Side-chain changes in a minibinder designed against an MPN domain-containing protein

Target, from a marine sediment metagenome (possibly one domain of the protein): MSRPYCHSSKEVFDYLYHALRDLRKEKFKVLFLDAKNQILKEETVFEGTVDSSAVYPREIMKKALRWDASSLIFVHNHPSGDPEPSVSDREITKELVFAANVMQLKVLDHIIIGNNCYFSLADEGMIEDYDIIFQDFSKRDHERKKNQ

Starting binder, 75 residues: NNDELYKEIRSLLEDLFELLAEAKDDDDDDDVLEKVQKIRDEIIELAEENGLEFAIDFVKDLAKDVVKEYLEKKQ

In silico complex, binder last:
């Protein structure tokens, strides 16, 4: 039985590339997924230059809870054609991973679409790195309380 | 532990959303408002007592945003 859901960065790229390939401006999209990795909602949350002040983690998390999502995939395009993440892209992804961990949601990937190519932060180990940083904060805070 | 804390916070937020969905056609605003504010305050208290420092403001602001959105729809 075949169902529409996302297992890999390639599948997300194939799903969204034609919608995002020729845009003059950046669009930042969120895929809200259920526990079986089926897409519940696809939403454009920002158009224009992406930075940490333009994407609102609280609004994304409210929508995730409202729609009963289990996991999230972030997608945006670089009109330049170069899918390499900027400093701002990395910072907002880290913020979104932290917010998702607080809300008991899993960030599966952030995919940046360029000219017939993409960059998957998950494939490069960056999502896992951000998850580890969140976990390290939890351990350090626990150790401080234990030593008091 | 922190996992149990955030599971509890999520459960309370789900209760809050459920309460707001049930109240959509009710003229008796004071009873619904009291329940919503109680849940909001419980979430805030739980986060402040046990939460990670960087997460406290996020959770507090999220809970306040949900209540504020409800109040704005009543107008």
């Amino acid at each position: 039985m075949s169902r529409p859901y996302c297992h890999s960065s390639k599948e997300v790229f194939d799903y969204l590339y034609h919608a995002l390939r020729d845009l003059r401006k950046e669009k930042f999209k969120v895929l809200f997924l259920d526990a079986k990795n089926q897409i519940l909602k696809e939403e454009t949350v920002f158009e224009g230059t992406v930075d940490s002040s333009a994407v609102y983690p609280r609004e994304i998390m409210k929508k995730a809870l409202r729609w009963d999502a289990s996991s999230l995939i972030f997608v945006h395009n670089h009109p330049s054609g170069d899918p390499e993440p900027s400093v701002s892209d990395r910072e907002i992804t880290k913020e979104l991973v932290f917010a998702a961990n607080v809300m008991q949601l899993k960030v599966l990937d952030h995919i940046i679409i360029g000219n017939n190519c993409y960059f998957s932060l998950a494939d490069e180990g960056m999502i896992e790195d951000y998850d580890i940083i969140f976990q390290d904060f939890s351990k350090r805070d626990h150790e401080r309380k234990k030593n008091q | 532990n922190n996992d149990e804390l955030y599971k509890e916070i999520r459960s309370l937020l789900e209760d809050l959303f459920e309460l707001l969905a049930e109240a959509k056609d009710d003229d008796d605003d004071d009873d619904v408002l009291e329940k919503v504010q109680k849940i909001r305050d419980e979430i805030i208290e739980l986060a402040e007592e046990n939460g990670l420092e960087f997460a406290i403001d996020f959770v507090k602001d999220l809970a306040k945003d949900v209540v504020k959105e409800y109040l704005e729809k009543k107008q």

The site was largely helical. Target residues M61, L65, F98, A99, V102, M103 and F134 offered a hydrophobic surface, bordered by the charged R58, E59, K62, R66 and D68 and by a stretch running from S138 to K145. The binder met it mainly through its first and third helices. All structures were computer models, and all effects on binding were predicted from them, not measured. Each design was made from, and compared with, the best sequence so far, called the parent sequence. Changes always refer to binder residues.

The first design, E53→Y, replaced a glutamate in helix 3 that only grazed target R144. Predicted affinity was essentially unchanged, and the parent was kept. The backbone of Y53 formed a hydrogen bond with target D141, but binder L52 lost its packing against target S138 and D141, so gain and loss may have cancelled.

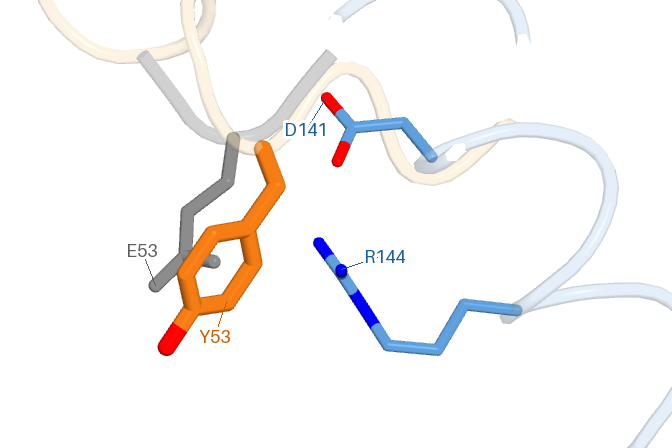
E53→Y near target D141 and R144, with the old side chain grey, the new one orange and target residues blue, as in the other close-ups. Throughout, dashed lines are the polar contacts of just the one model drawn; the description keeps to bonds found in a majority of the models.

Further along helix 3, E69→Y removed a carboxylate that formed salt bridges with target K62 and R66. The modelled interface deteriorated sharply, and no reliable pose was found. A neutral tyrosine cannot form these ion pairs, which suggested that this basic edge needed an acidic partner.

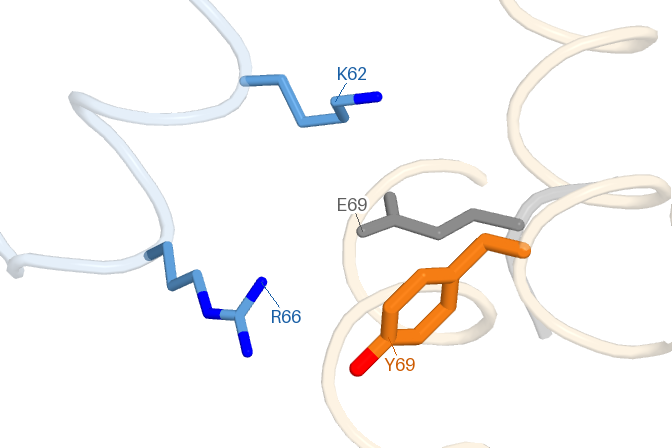
E69→Y with target K62 and R66.

F54→V shortened a helix 3 side chain that lay against target F98, F134 and F137. This design was expected to be a much weaker binder and could not be placed with confidence. Valine was probably too short to reach the aromatic cluster, and it also suits helices less well.

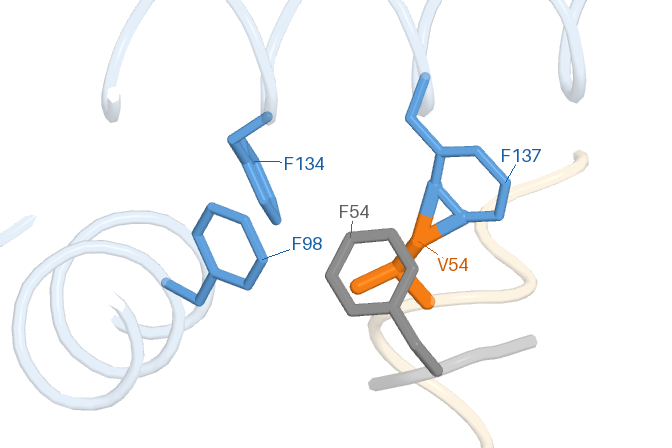
F54→V with target F98, F134 and F137.

D61→Q altered a helix 3 aspartate that both packed against target R58 and paired with its charge. Predicted affinity stayed about level, and the change was not adopted. Q61 kept the packing without the salt bridge, which may have been dispensable because binder D65 also paired with that arginine.

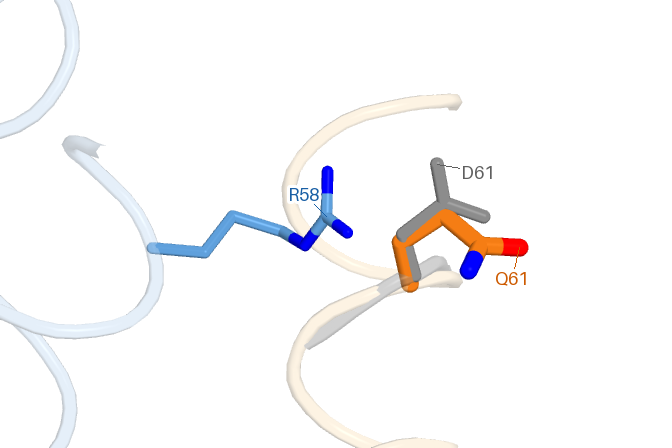
D61→Q with target R58.

R10→I + F58→L changed both contacting helices. R10, in helix 1, rested on target L65, formed a salt bridge with D68 and hydrogen-bonded to the target backbone at A69, M103 and Q104. F58, in helix 3, sat among target P57, R58, M61, A99 and M103. The pair was predicted to weaken binding greatly, leaving no credible pose. Isoleucine lacks arginine's hydrogen-bond donors and leucine fills less space than phenylalanine, so either could have been responsible.

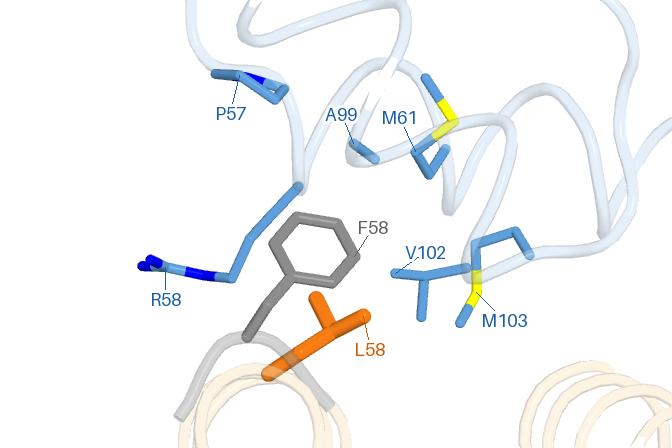
F58→L overlaid on the parent pose, with target P57, R58, M61, A99, V102 and M103.

R10→K + A55→L exchanged the same arginine for another cation and enlarged a helix 3 alanine that touched target V102. Predicted affinity was far lower, again without a dependable pose. Lysine may have failed to reproduce the backbone hydrogen bonds, or leucine may have crowded V102; this design could not separate the two.

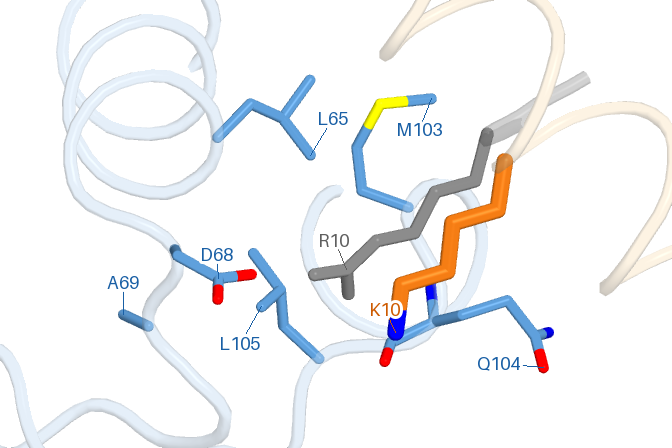
R10→K overlaid on the parent pose, with target L65, D68, A69 and M103 to L105.

In the loop before helix 3, L52→S replaced a leucine that contacted target F134, S138 and D141. The modelled interface improved, and this design became the parent sequence. S52 still touched S138 and D141 but no longer reached F134. A small polar residue may have suited these polar neighbours or eased the turn, although the contacts alone did not explain the gain.

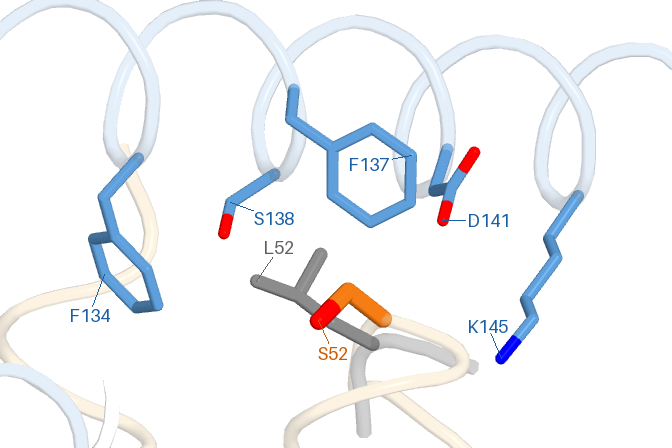
L52→S with target F134, F137, S138, D141 and K145.

L13→V trimmed a helix 1 residue that packed against target L65 and M103. The design was predicted to bind more tightly, and the change was carried forward with S52. V13 touched only L65, but binder F58 gained contact with target V102 and binder D65 formed a salt bridge with target K62. Binder S52 and V66 lost contact with target D141 and K62, respectively. The smaller side chain may have let the helices settle more favourably.

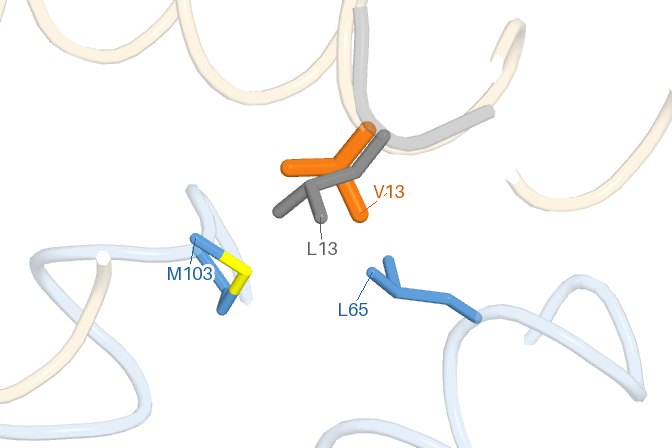
L13→V with target L65 and M103.

R10→K was then made alone. In the current parent, the arginine lay on target L65 and hydrogen-bonded to the backbone of M103 and Q104. Predicted affinity was much lower. K10 packed against target L65 and M103 but made neither hydrogen bond. Since the charge was preserved, the position probably depended on the reach and multiple donors of the guanidinium group. Lysine alone could thus have accounted for the result of R10→K + A55→L.

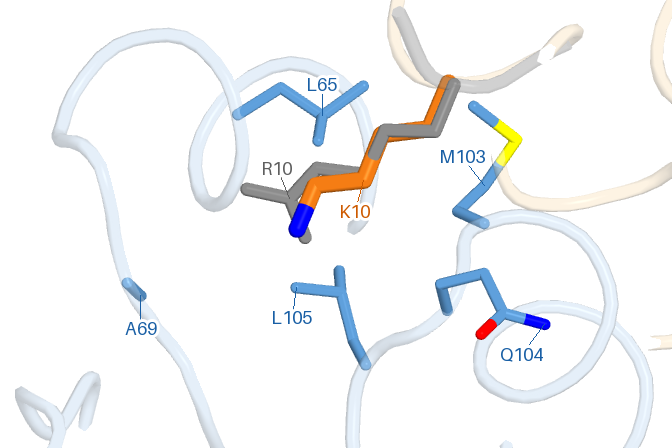
R10→K with target L65, A69, M103, Q104 and L105.

G51→L + E53→Q altered a loop glycine that brushed target K145 and the nearby glutamate, whose backbone now hydrogen-bonded to target D141. The combination was predicted to weaken binding. Q53 preserved that bond, as a main-chain interaction would allow, while L51 found no consistent partner on the target.

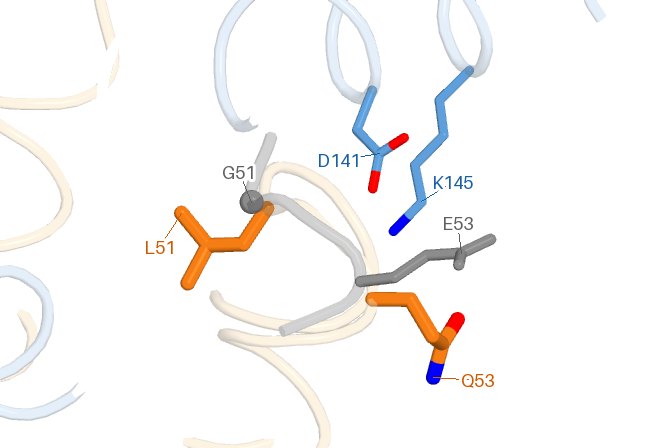
G51→L + E53→Q with target D141 and K145.

G51→L on its own tested the same lightly contacting glycine. The modelled interface deteriorated here too, so E53→Q was not needed for a loss. L51 made a backbone hydrogen bond to target K145, and binder Y6, S52 and D65 gained contacts, but binder F54 and A55 came away from target A99 and V102. Glycine can adopt backbone angles that are strained for leucine, and it may have helped the loop seat helix 3.

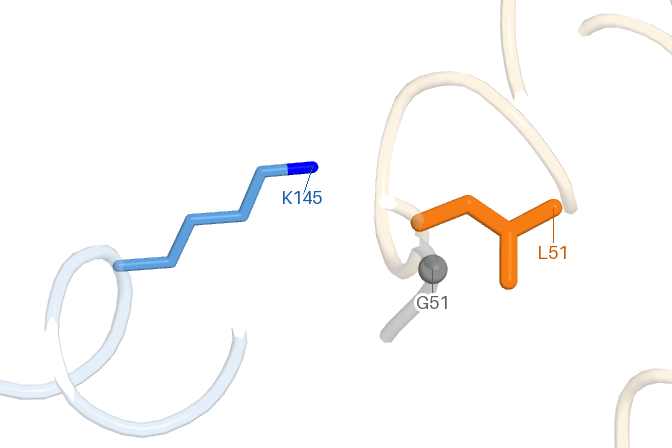
G51→L with target K145.

Y6→I + I9→M changed two helix 1 residues: Y6 packed against target V102, Q104 and F134, whereas I9 scarcely reached M103. The design was expected to be a far weaker binder, and its placement was uncertain. Loss of the broad aromatic ring was a plausible cause, but an effect of the methionine could not be excluded.

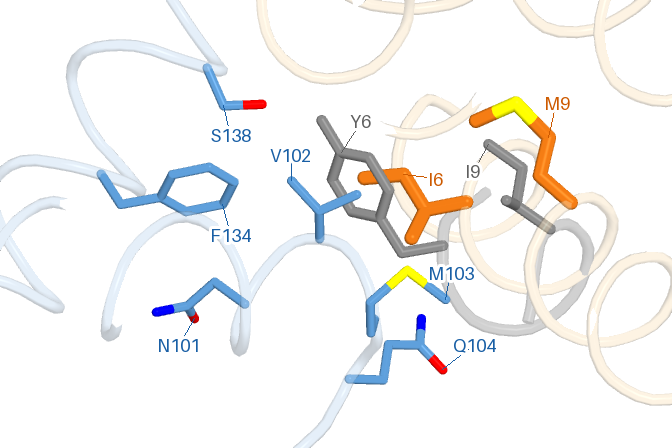
Y6→I + I9→M with target N101 to Q104, F134 and S138.

Y6→F + N50→Y removed only the hydroxyl from that tyrosine and enlarged a helix 2 residue with no stable target contact. Predicted affinity fell steeply. F6 nevertheless retained the packing against target V102, Q104 and F134, and Y50 only skimmed target S138 and H142. These contacts did not explain the loss, which could have come from the missing hydroxyl or the added bulk near the loop.

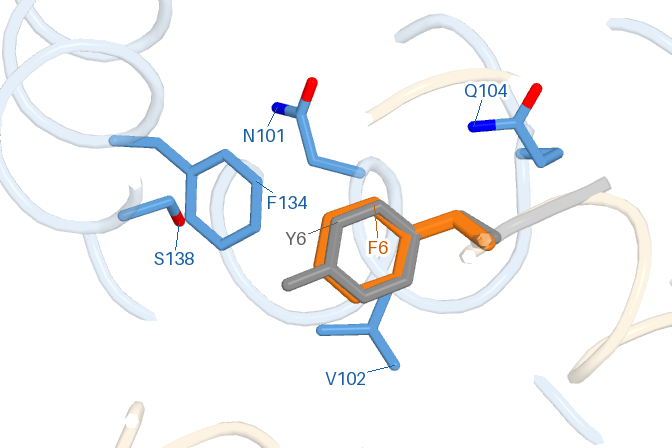
Y6→F with target N101, V102, Q104, F134 and S138.

D3→E + F58→H lengthened a helix 1 residue in marginal contact with target Q104 and replaced the ring enclosed by target P57, R58, M61, A99, V102 and M103. The design was predicted to bind much more weakly and yielded no trustworthy pose. A smaller, polar imidazole in this mostly nonpolar pocket seemed the likelier cause, though it was not tested alone.

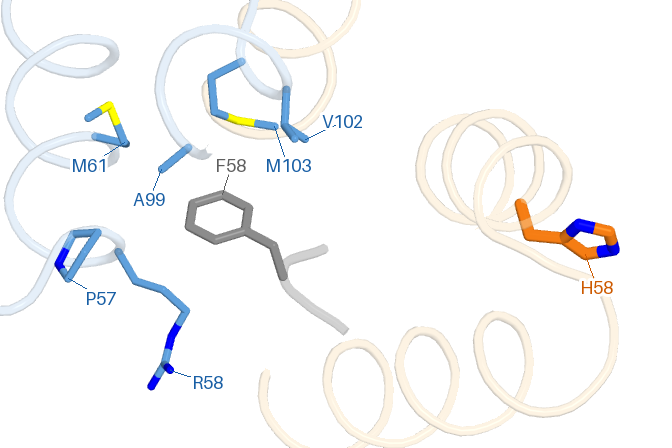
F58→H overlaid on the parent pose, with target P57, R58, M61, A99, V102 and M103.

F17→L + K64→D replaced a helix 1 ring lying against target K62 and L65 and reversed the charge of a helix 3 residue without a lasting target contact. Predicted affinity was higher, and both changes entered the parent sequence. L17 reached target R66 as well as K62 and L65, and binder V13 picked up target M103, although the salt bridge from binder D65 to target K62 was lost. D64 remained clear of the target. Leucine may have fitted better, or the added negative charge may have complemented the basic edge from a distance; neither change could be credited alone.

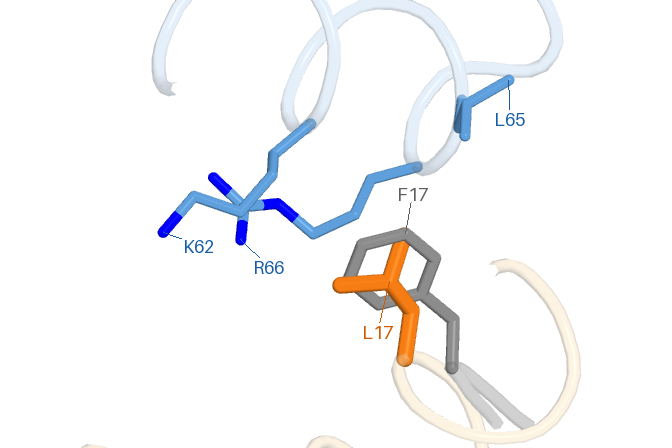
F17→L with target K62, L65 and R66.

Y6→K + L17→E put charges at two helix 1 packing positions. Y6 contacted target V102, Q104 and F134 and now hydrogen-bonded to S138, while L17 lay against target K62, L65 and R66. The modelled interface deteriorated severely, with no convincing pose. Although glutamate might have paired with the nearby basic residues, both changes probably sacrificed nonpolar packing.

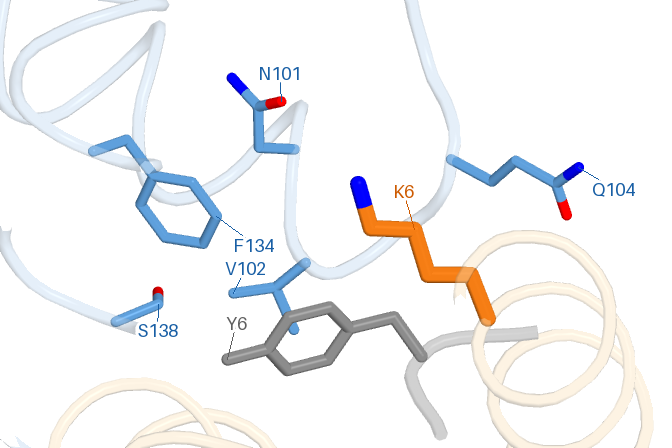
Y6→K with target N101, V102, Q104, F134 and S138.

D25→V altered a loop residue that made no regular contact with the target. The design was predicted to bind about as well as the parent, which was retained. V25 also stayed away from the interface, consistent with the lack of effect.

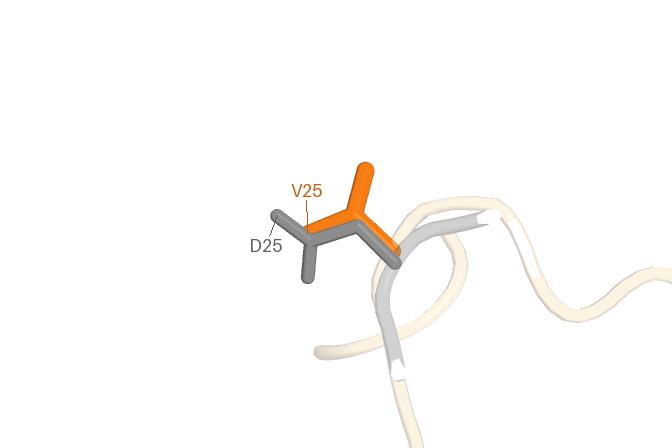
D25→V, with no target residue near enough to be drawn.

N2→Y + F58→Y enlarged an N-terminal residue that lightly touched target S138 and added a hydroxyl to the ring in the pocket around target M61 and M103. This design was expected to be a weaker binder. Y2 packed against target S138, K139 and H142 and made hydrogen bonds to the target backbone. Y58 kept target R58, A99, V102 and M103 but lost P57 and M61. Poorer seating in the pocket may have outweighed the new peripheral contacts, though the changes were not separated.

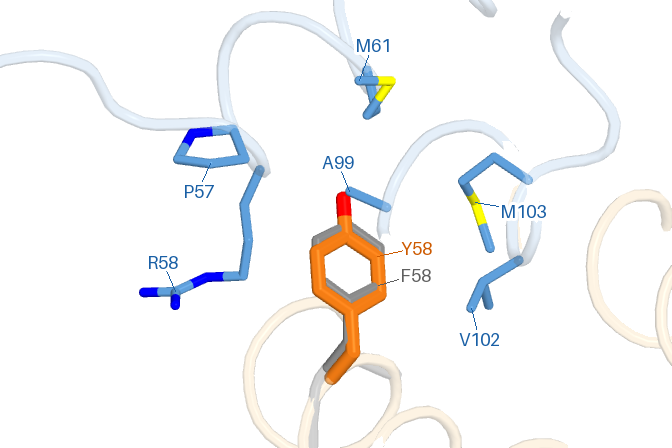
F58→Y with target P57, R58, M61, A99, V102 and M103.

N2→Q extended the same asparagine beside target S138 by a methylene group. The modelled interface was about as good as before, and the change was not retained. Q2 only grazed target S138 and H142, and binder S52 gained contact with target F137, apparently too little to matter.

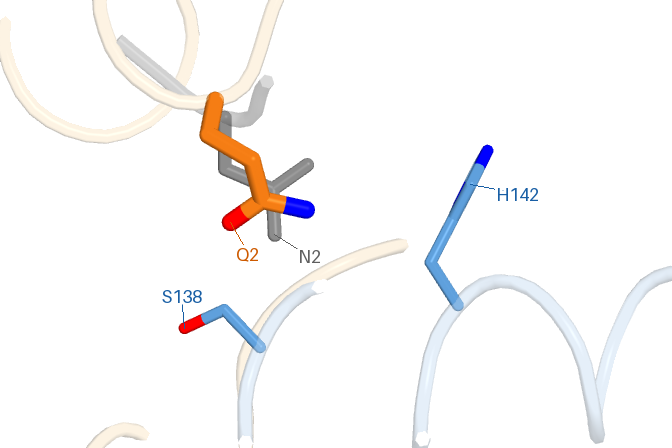
N2→Q with target S138 and H142.

The best design overall carried L13→V + F17→L + L52→S + K64→D. It had a confidently modelled interface and was predicted to bind far more tightly than the starting binder.

Final sequence: NNDELYKEIRSLVEDLLELLAEAKDDDDDDDVLEKVQKIRDEIIELAEENGSEFAIDFVKDLADDVVKEYLEKKQ

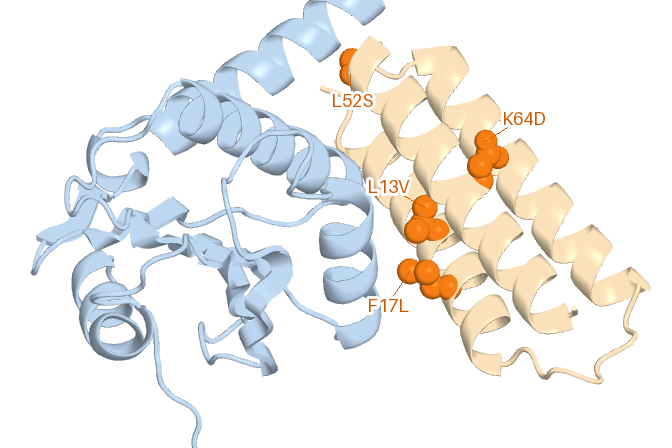
The final complex, with the target pale blue, the binder pale orange and side chains that differ from the start shown as orange spheres.

Against this target, the predictions favoured an aromatic core flanked by specific polar contacts. Binder F54 ultimately packed against target E95, F98, A99 and V102, and F58 filled the pocket formed by target P57, R58, M61, A99, V102 and M103. Binder Y6 covered target V102, Q104 and F134 and hydrogen-bonded to S138. Every design replacing one of these rings had lower predicted affinity, although only F54 was changed alone. Binder position 10 called for arginine, able to hydrogen-bond to the target backbone at M103 and Q104, and position 69 for an acidic side chain facing target K62.

Around these anchors, the predictions favoured modest size: valine at binder position 13 and leucine at 17 (introduced together with D64) against target L65, with glycine at 51 and serine at 52 in the loop. Binder positions 2, 25, 53 and 61 tolerated the single changes tried, without benefit. The changes to avoid, by these predictions, were lysine in place of R10, loss of the acid at 69, bulk at 51, and smaller or more polar side chains in the aromatic core.